The binder covers a helical face of a bacterial RNA polymerase sigma factor, where a strip of leucines and aromatic side chains runs beside a glutamine and several glutamates and arginines.

Target sequence: MVGKSSERPTKSGTRVARLRSTSTPAKVGAVVDSDQELMQRIGQGDRDACQLLVERHLDRILAFSERTLGNRSEAEEVSQEVFTRVWLHASRWKPTEAKVTTWLFRIAMNLCLNRIAKHRETTLEGRAEPASDQALPATQIAQKELSWHVNRALQELPEKQRIAINLCHYQGWKNSEAASIMNLSLEAVESLLARGRRGLKKKLSGIGPDLLQGET

Starting minibinder, 72 residues: MKKKKKKKKKKPRFAMRVLRKFRKLWRRLRKILERIFGGKNPDSSHSIFRFYMFLTFEIVMTAMDKYYNSDL

A model of the two together, with the target as the first chain:
């Protein structure tokens, strides 16, 4: 009669993690604070945490702003304003509202839209063209001529179509995430993308020298 | 009393004003730095931008600290 069975060492992973002692398991000392942890530290006045957040996200914010505005100098200014606003408002940021990156891109987008609106008003009253679009001869072909033509065509799109393409294609946001950044429905973002892509196709086909189409 | 309230309620506007003033100065300085460093390769332009980012950020934070400490 076997009234007592031994305990079940059915845990197949019993002590397996200790078989090799010479390997340095993923050391926690290489732990990088999450964006949420950085935001908490920034809210407490930690300048080093702010520097880390800047280093982590600056290139994306700068690239987004430059592609949206078509002007590197203004994009640099937008990028600085984004992280200044982070410093000023981090103590009130709540992780349940959105990812930190969603918040960063919302700030960047809004700053870009404000600048675009101001440029439209200045153009109506006179001229203050901040972007020097090259009036180059049609035969001047740069080493990255397709990329140059695409960026030019993007600048000719309505700004919301340009922003949607920027977020989803260049920044890699899912359409639903771009909708959250833009404060639009998913369907509205999909409509902007469809219209923007059609506009790009038309503008690239309409370039005076049709060399891009003949080179294939 | 009013001073302390105005300081706390005007913190973002003060920081933005400091940023705008430094930005005007920086536009002139950047042309000089680009002439010195940016003519050598494109990576120098990015390094100049990173310098601008951290310098401007330090200036804004330092100005904010002085603003809150000056009305003691």
């Amino acid at each position: 009669m076997v009234g007592k069975s031994s305990e079940r060492p059915t845990k197949s992973g019993t002590r397996v993690a200790r078989l090799r002692s010479t390997s340095t398991p993923a050391k926690v000392g290489a732990v990088v604070d999450s964006d949420q942890e950085l935001m908490q530290r920034i809210g407490q006045g930690d300048r080093d945490a702010c520097q880390l957040l800047v280093e982590r996200h600056l290139d994306r914010i700068l690239a987004f702003s430059e592609r949206t505005l078509g002007n590197r100098s203004e994009a640099e200014e937008v990028s600085q304003e984004v992280f200044t606003r982070v410093w000023l408002h981090a103590s009130r940021w709540k992780p349940t509202e959105a990812k930190v990156t969603t918040w960063l891109f919302r700030i960047a987008m809004n700053l870009c839209l404000n600048r675009i609106a101001k440029h439209r008003e200045t153009t109506l009253e006179g001229r203050a063209e901040p972007a020097s679009d090259q009036a180059l001869p049609a035969t001047q072909i740069a080493q990255k001529e397709l990329s140059w033509h695409v960026n030019r065509a993007l600048q000719e799109l309505p700004e919301k179509q340009r922003i949607a393409i920027n977020l989803c294609h260049y920044q890699g946001w899912k359409n639903s995430e771009a909708a959250s950044i833009m404060n639009l429905s998913l369907e509205a973002v999909e409509s902007l993308l469809a219209r923007g892509r059609r506009g790009l196709k038309k503008k690239l086909s309409g370039i005076g020298p049709d060399l891009l189409q003949g080179e294939t | 009393m009013k001073k302390k309230k105005k300081k706390k309620k005007k913190k973002p506007r003060f920081a933005m004003r400091v940023l705008r003033k430094f930005r005007k100065l920086w536009r002139r300085l950047r042309k000089i730095l680009e002439r010195i460093f940016g003519g050598k390769n494109p990576d120098s332009s990015h390094s100049i931008f990173r310098f601008y980012m951290f310098l401007t950020f330090e200036i804004v934070m330092t100005a904010m600290d002085k603003y809150y400490n000056s009305d003691l």

Nothing here was measured; all structures and binding effects are computational predictions.

The binder met this face with two helices. Each variant was built on the running best, initially the starting design, and every substitution was in the binder.

## Variant 1: Phe49Gln, Phe57Tyr

In helix 2, Phe49 lay against target Leu58, Leu62 and Glu76, and Phe57 against target Cys50 and Trp87. Together, Phe49Gln and Phe57Tyr seemed to hurt predicted binding severely. The binder could no longer be placed reliably. Both substitutions added polarity at largely hydrophobic sites, and either could have been responsible.

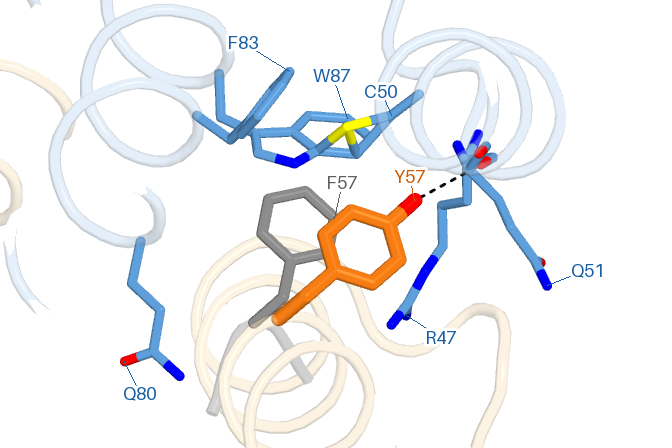
Phe57Tyr, with the old side chain gray, the new one orange, and target residues including Cys50, Phe83 and Trp87 blue. Each close-up shows one of several predicted models, with close polar atoms joined by dashes; the discussion ignores those that don't recur across predictions.

## Variant 2: Leu19Gln, Arg30Tyr

In helix 1, Leu19 touched target Gln80 and Thr84, while Arg30 formed a salt bridge with target Glu76. Leu19Gln with Arg30Tyr left the modelled hold looser than that of the running best. No dependable pose emerged, though giving up both a hydrophobic contact and a charge pair was a likely cause.

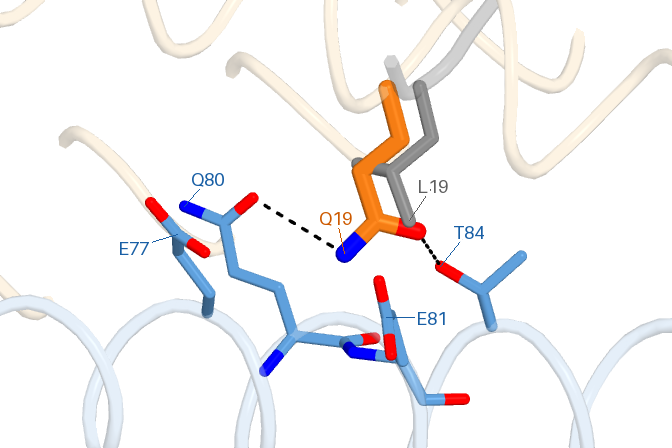
Leu19Gln beside target Glu77, Gln80, Glu81 and Thr84.

## Variant 3: Arg23Lys, Tyr52Ser, Thr56Asn

Arg23 in helix 1 rested on target Glu77, near the like charge of target Arg115; Tyr52 and Thr56 in helix 2 both met target Gln80. In the calculations, the three substitutions appeared to compromise binding badly. The binding mode became uncertain, perhaps because packing around target Gln80 had been stripped back.

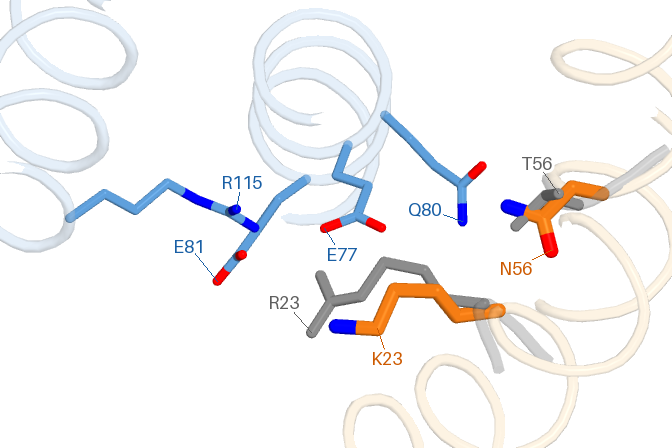
Arg23Lys and Thr56Asn with target Glu77, Gln80, Glu81 and Arg115.

## Variant 4: Leu19Pro

This substitution changed only the helix 1 leucine over target Gln80 and Thr84. With Leu19Pro in place, the design was predicted to bind far worse. Its contacts could not be assigned with confidence. Proline lacks the amide hydrogen that a helical hydrogen bond needs, so it probably distorted the helix besides removing the leucine's packing.

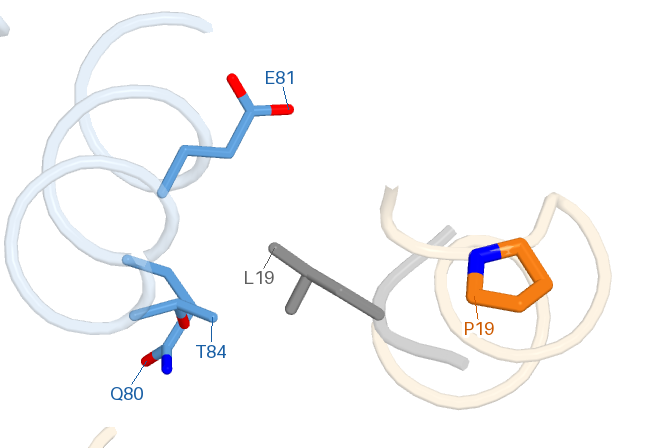
Leu19Pro, laid onto the earlier design's pose, with target Gln80, Glu81 and Thr84.

## Variant 5: Ala15Lys, Phe49Glu

Ala15 in helix 1 sat against target Leu88, and Phe49 covered target Leu58, Leu62 and Glu76. Ala15Lys with Phe49Glu seemed to do great harm to computed binding. There was no trustworthy pose to inspect, but burying charges against leucines is costly, and a glutamate at binder position 49 would probably also repel target Glu76.

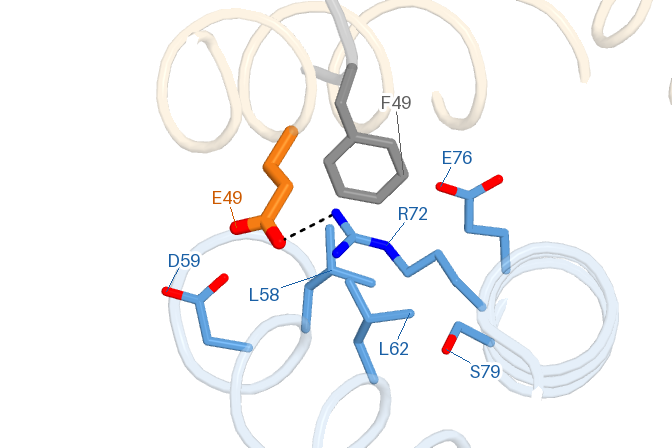
Phe49Glu among target residues including Leu58, Leu62 and Glu76.

## Variant 6: Arg23Asp, Arg27Tyr, Met53Asn

Arg23 leaned on target Glu77, and Arg27, a helical turn along, made a salt bridge to it. Met53 reached from helix 2 to target Leu58, Ser79, Gln80 and Phe83. The substitutions left the predicted hold far looser. The complex was poorly defined. Helix 1 had probably lost its charge match to an acidic surface, while the short, polar asparagine was unlikely to fill the methionine's place.

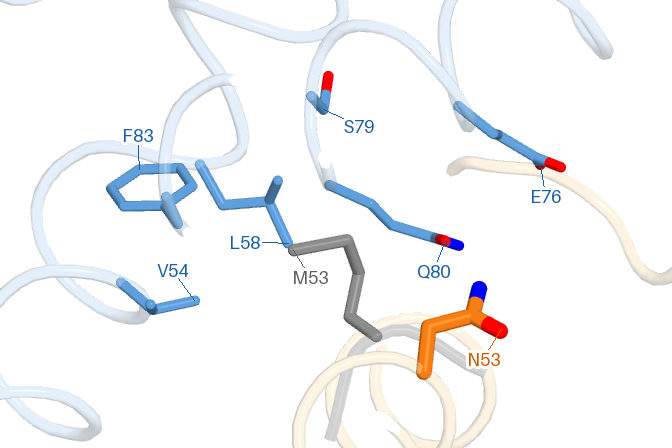
Met53Asn with target residues including Leu58, Ser79, Gln80 and Phe83.

## Variant 7: Glu34Leu

Glu34, in helix 1, had no persistent contact with the target. Glu34Leu appeared neutral for predicted binding and was not kept. The leucine found no partner either, presumably because this position lay outside the interface.

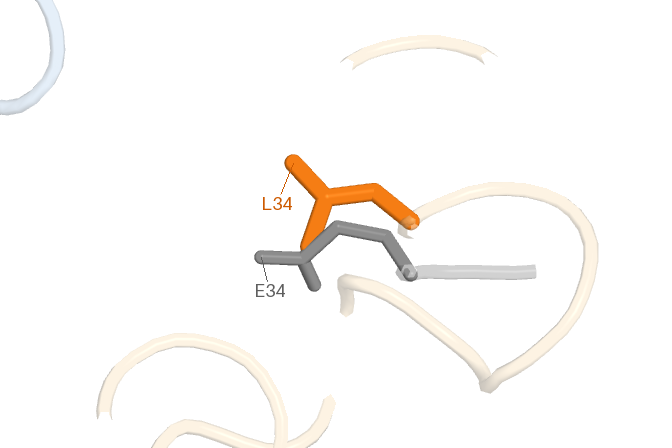
Glu34Leu, with no target residue near enough to be drawn.

## Variant 8: Arg27Lys, Phe49Leu

Arg27 paired with target Glu77, and the Phe49 ring lay on target Leu58, Leu62 and Glu76. With Arg27Lys and Phe49Leu in place, the design was expected to bind worse. It could not be positioned with any certainty. Charge and hydrophobic character were both preserved, which suggested that size or shape mattered at one or both sites.

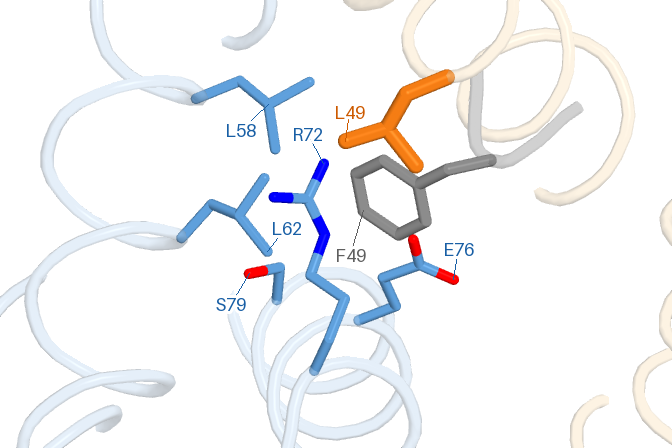
Phe49Leu near target Leu58, Leu62, Arg72, Glu76 and Ser79.

## Variant 9: Phe57Leu

Phe57, in helix 2, contacted target Cys50 and Trp87. Phe57Leu seemed to help predicted binding greatly, and this variant became the running best. The leucine settled against target Phe83 instead. As the only substitution, it earned the credit; a smaller, branched side chain probably fitted this hydrophobic recess better than an aromatic ring.

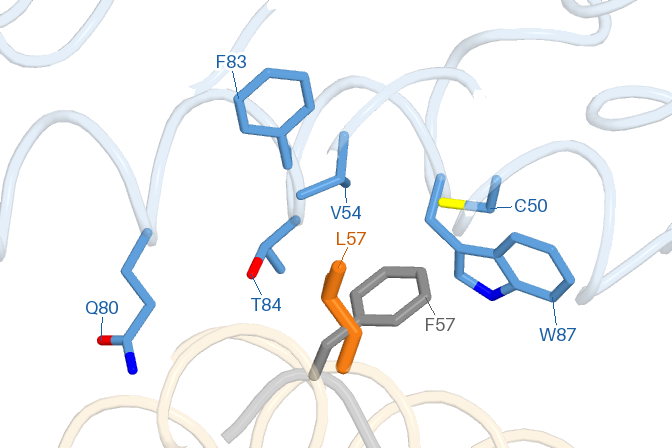
Phe57Leu with target residues including Cys50, Val54, Phe83 and Trp87.

## Variant 10: Met53Leu, Met61Ile

Met53 touched target Leu58, Ser79, Gln80 and Phe83. Further along helix 2, Met61 lay against target Arg47, Cys50 and Trp87, with a backbone hydrogen bond to that arginine. Met53Leu with Met61Ile left the computed hold looser than that of the running best.

Leu53 gained target Val54 but lost Ser79 and Phe83, while Ile61 lost target Cys50 and the hydrogen bond. A new salt bridge from binder Arg50 to target Glu55 did not compensate. Methionine's reach toward target Phe83 may have been what was missed, although the substitutions were not separated here.

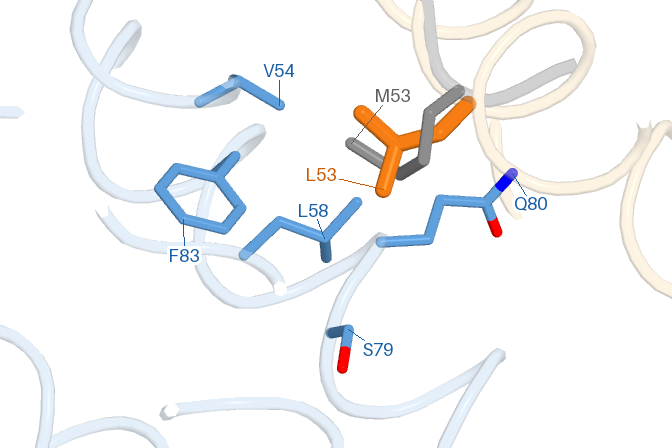
Met53Leu beside target Val54, Leu58, Ser79, Gln80 and Phe83.

## Variant 11: Pro12Val, Phe54Asp

Pro12 in helix 1 grazed target Leu88 and His89; Phe54 in helix 2 covered target Gln51, Val54 and Glu55. In the predictions, Pro12Val with Phe54Asp appeared about neutral, and neither was carried forward. Val12 only brushed target Arg85, Leu88 and His89, and Asp54 scarcely reached target Gln51. Binder Lys11 gained a hydrogen bond to the backbone of target Leu88. Either the ring contributed little or its loss was offset.

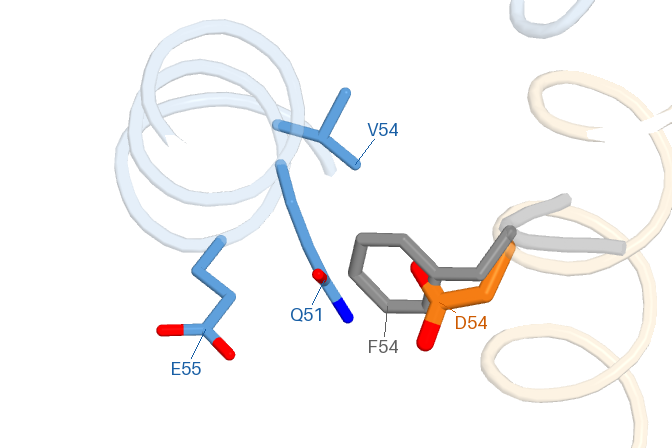
Phe54Asp next to target Gln51, Val54 and Glu55.

## Variant 12: Phe22Met, Arg23Ile

In helix 1, Phe22 made no lasting contact, while Arg23 now formed salt bridges with target Glu77 and Glu81, still close to target Arg115. With Phe22Met and Arg23Ile in place, the design was predicted to bind better, and it became the running best.

Met22 lightly touched target Gln80, and Ile23 rested on target Glu77. Binder Trp26 gained packing and a hydrogen bond with target Glu76, although binder Tyr52 lost its hydrogen bond to target Gln80 and binder Arg30 came near target Arg72. The tryptophan contact and relief of repulsion from target Arg115 may have outweighed the lost salt bridges, but neither substitution could be credited alone.

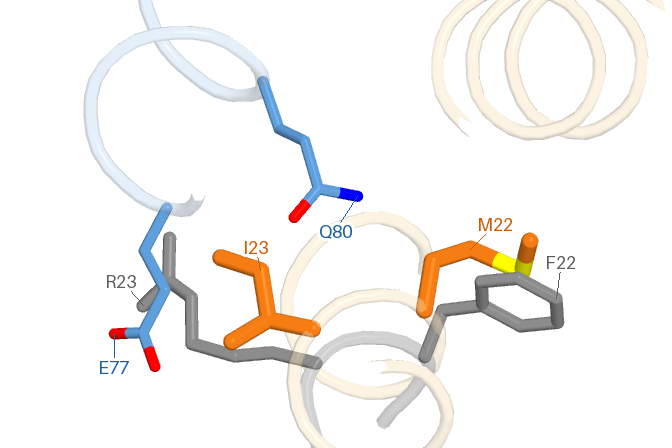
Arg23Ile and Phe22Met with target Glu77 and Gln80, the old binder laid onto the new pose.

## Variant 13: Phe49Leu, Lys66Ala

Phe49 now spanned target Leu58, Leu62, Glu76, Ser79 and Gln80, whereas Lys66, late in helix 2, had no regular partner. Phe49Leu with Lys66Ala seemed to hurt modelled binding. Leu49 no longer reached target Leu58 or Ser79. Binder His46 moved against target Leu62 but lost its hydrogen bond to target Asp59, and binder Thr56 lost its own to target Gln80. Binder Leu57 also came off target Phe83, suggesting that the ring at position 49 helped seat the whole helix.

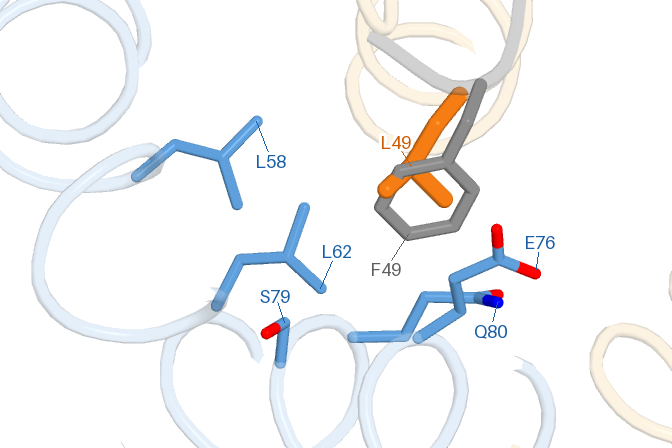
Phe49Leu with target Leu58, Leu62, Glu76, Ser79 and Gln80.

## Variant 14: Arg30Ser, Phe49Tyr

Arg30 touched target Ser73 and formed a salt bridge with target Glu76, close to target Arg72; Phe49 occupied the adjoining leucine patch. Arg30Ser with Phe49Tyr left the predicted hold looser. Ser30 made no stable contact. Tyr49 kept most of the ring's packing and hydrogen-bonded to the backbone of target Glu76, but binder Thr56 lost its hydrogen bond to target Gln80. The missing salt bridge was a likely cost, and accommodating the hydroxyl may have been another.

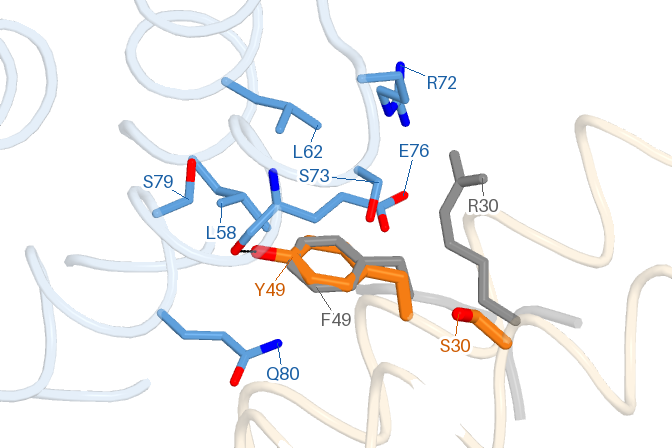
Phe49Tyr and Arg30Ser with target residues including Leu58, Leu62, Ser73 and Glu76.

## Variant 15: Arg30Glu, Phe49Tyr

These substitutions again replaced the arginine paired with target Glu76 and the ring over target Leu58 and Leu62. In the calculations, Arg30Glu with Phe49Tyr appeared to compromise binding severely. Tyr49 made the same contacts as in variant 14, but Glu30 put a negative charge beside target Glu76, and binder Arg50 lost contact with target Leu58. Since the two variants differed only at position 30, repulsion there probably explained the larger loss.

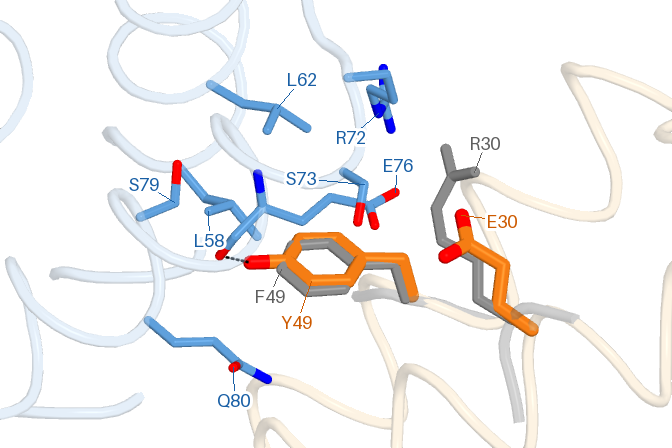
Phe49Tyr and Arg30Glu with target residues including Leu58, Leu62, Arg72 and Glu76.

## Variant 16: Lys11Tyr, Pro12Glu, Met61Ile

In helix 1, Lys11 had no consistent contact and Pro12 just skimmed target Leu88. Met61 still met target Arg47, Cys50 and Trp87. With these three substitutions in place, the design was expected to bind better, and it became the running best.

Tyr11 found no partner, Glu12 lay against target Leu88, and Ile61 kept its packing on target Arg47 and Trp87 while losing Cys50 and the backbone hydrogen bond. Replacing the proline may have steadied helix 1 and improved its contact. Met61Ile had also appeared in a losing variant, so its own effect remained unclear.

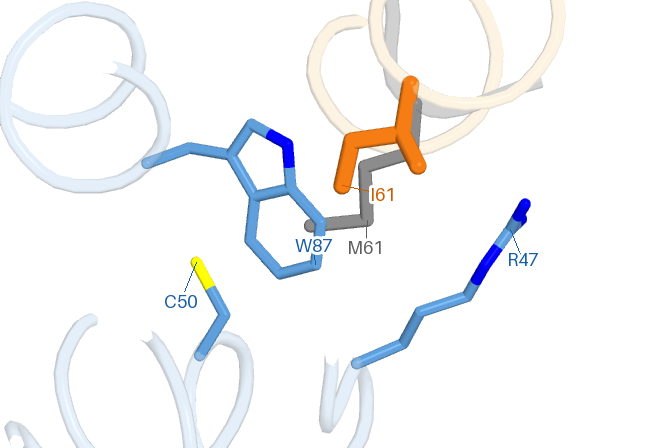
Met61Ile beside target Arg47, Cys50 and Trp87.

## Variant 17: Pro42Arg, His46Tyr

Early in helix 2, Pro42 had no sustained contact, and His46 hydrogen-bonded to target Asp59 and Arg72. Pro42Arg with His46Tyr seemed not to matter for predicted binding, and the running best stood. Arg42 formed a salt bridge with target Glu66 but approached target Arg72. Tyr46 kept the bond to target Asp59 and exchanged the other for packing on target Leu62, while binder Arg50 lost its salt bridge to target Asp59. Gains and losses probably cancelled.

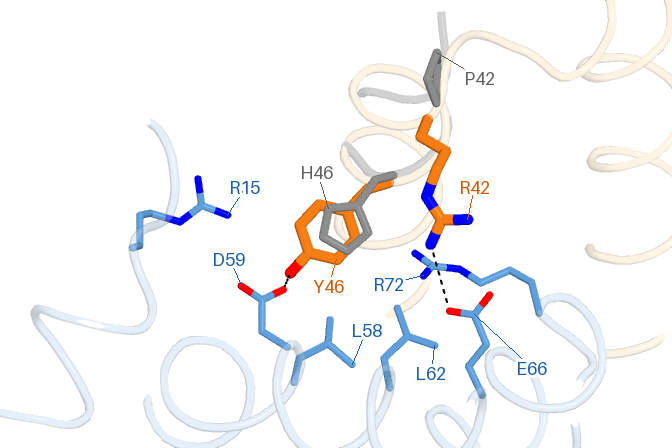
His46Tyr and Pro42Arg with target residues including Asp59, Leu62, Glu66 and Arg72.

## The resulting design

The overall best was variant 16, which carried Lys11Tyr, Pro12Glu, Phe22Met, Arg23Ile, Phe57Leu and Met61Ile. It had a confidently modelled interface and was predicted to bind far better than the starting design.

Final sequence: MKKKKKKKKKYERFAMRVLRKMIKLWRRLRKILERIFGGKNPDSSHSIFRFYMFLTLEIVITAMDKYYNSDL

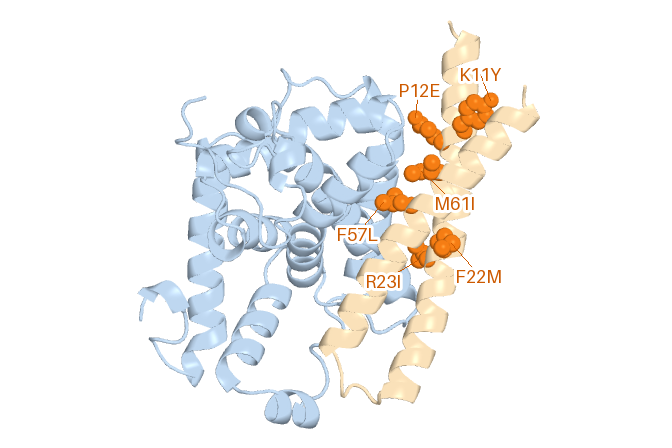
The whole final complex, with the target pale blue, the binder pale orange, and side chains that differ from the start as orange spheres.

## What this target wants

The predictions favored a closely fitted hydrophobic ridge on binder helix 2: Phe49 over target Leu58 and Leu62, with Met53 and Leu57 reaching target Phe83. Leucine at position 57 was the only gain traced to a single substitution. Every variant that replaced Phe49 or Met53 fared worse, though always with other substitutions present.

On helix 1, they favored Leu19 against target Gln80 and Thr84, and arginines at positions 27 and 30 facing target Glu77 and Glu76. Binder position 23 did not need a charge, since isoleucine did well there alongside Met22. Around this core, binder Glu12, Ala15 and Met64 gathered on target Leu88, binder Tyr52 and Thr56 met target Gln80, and binder Glu58 and Asp65 paired with target Arg47.

The predictions argued against proline at binder position 19, polar or charged side chains on the hydrophobic ridge, and an acid facing target Glu76. The substitutions tried at binder positions 34, 42, 46 and 54 made little net difference.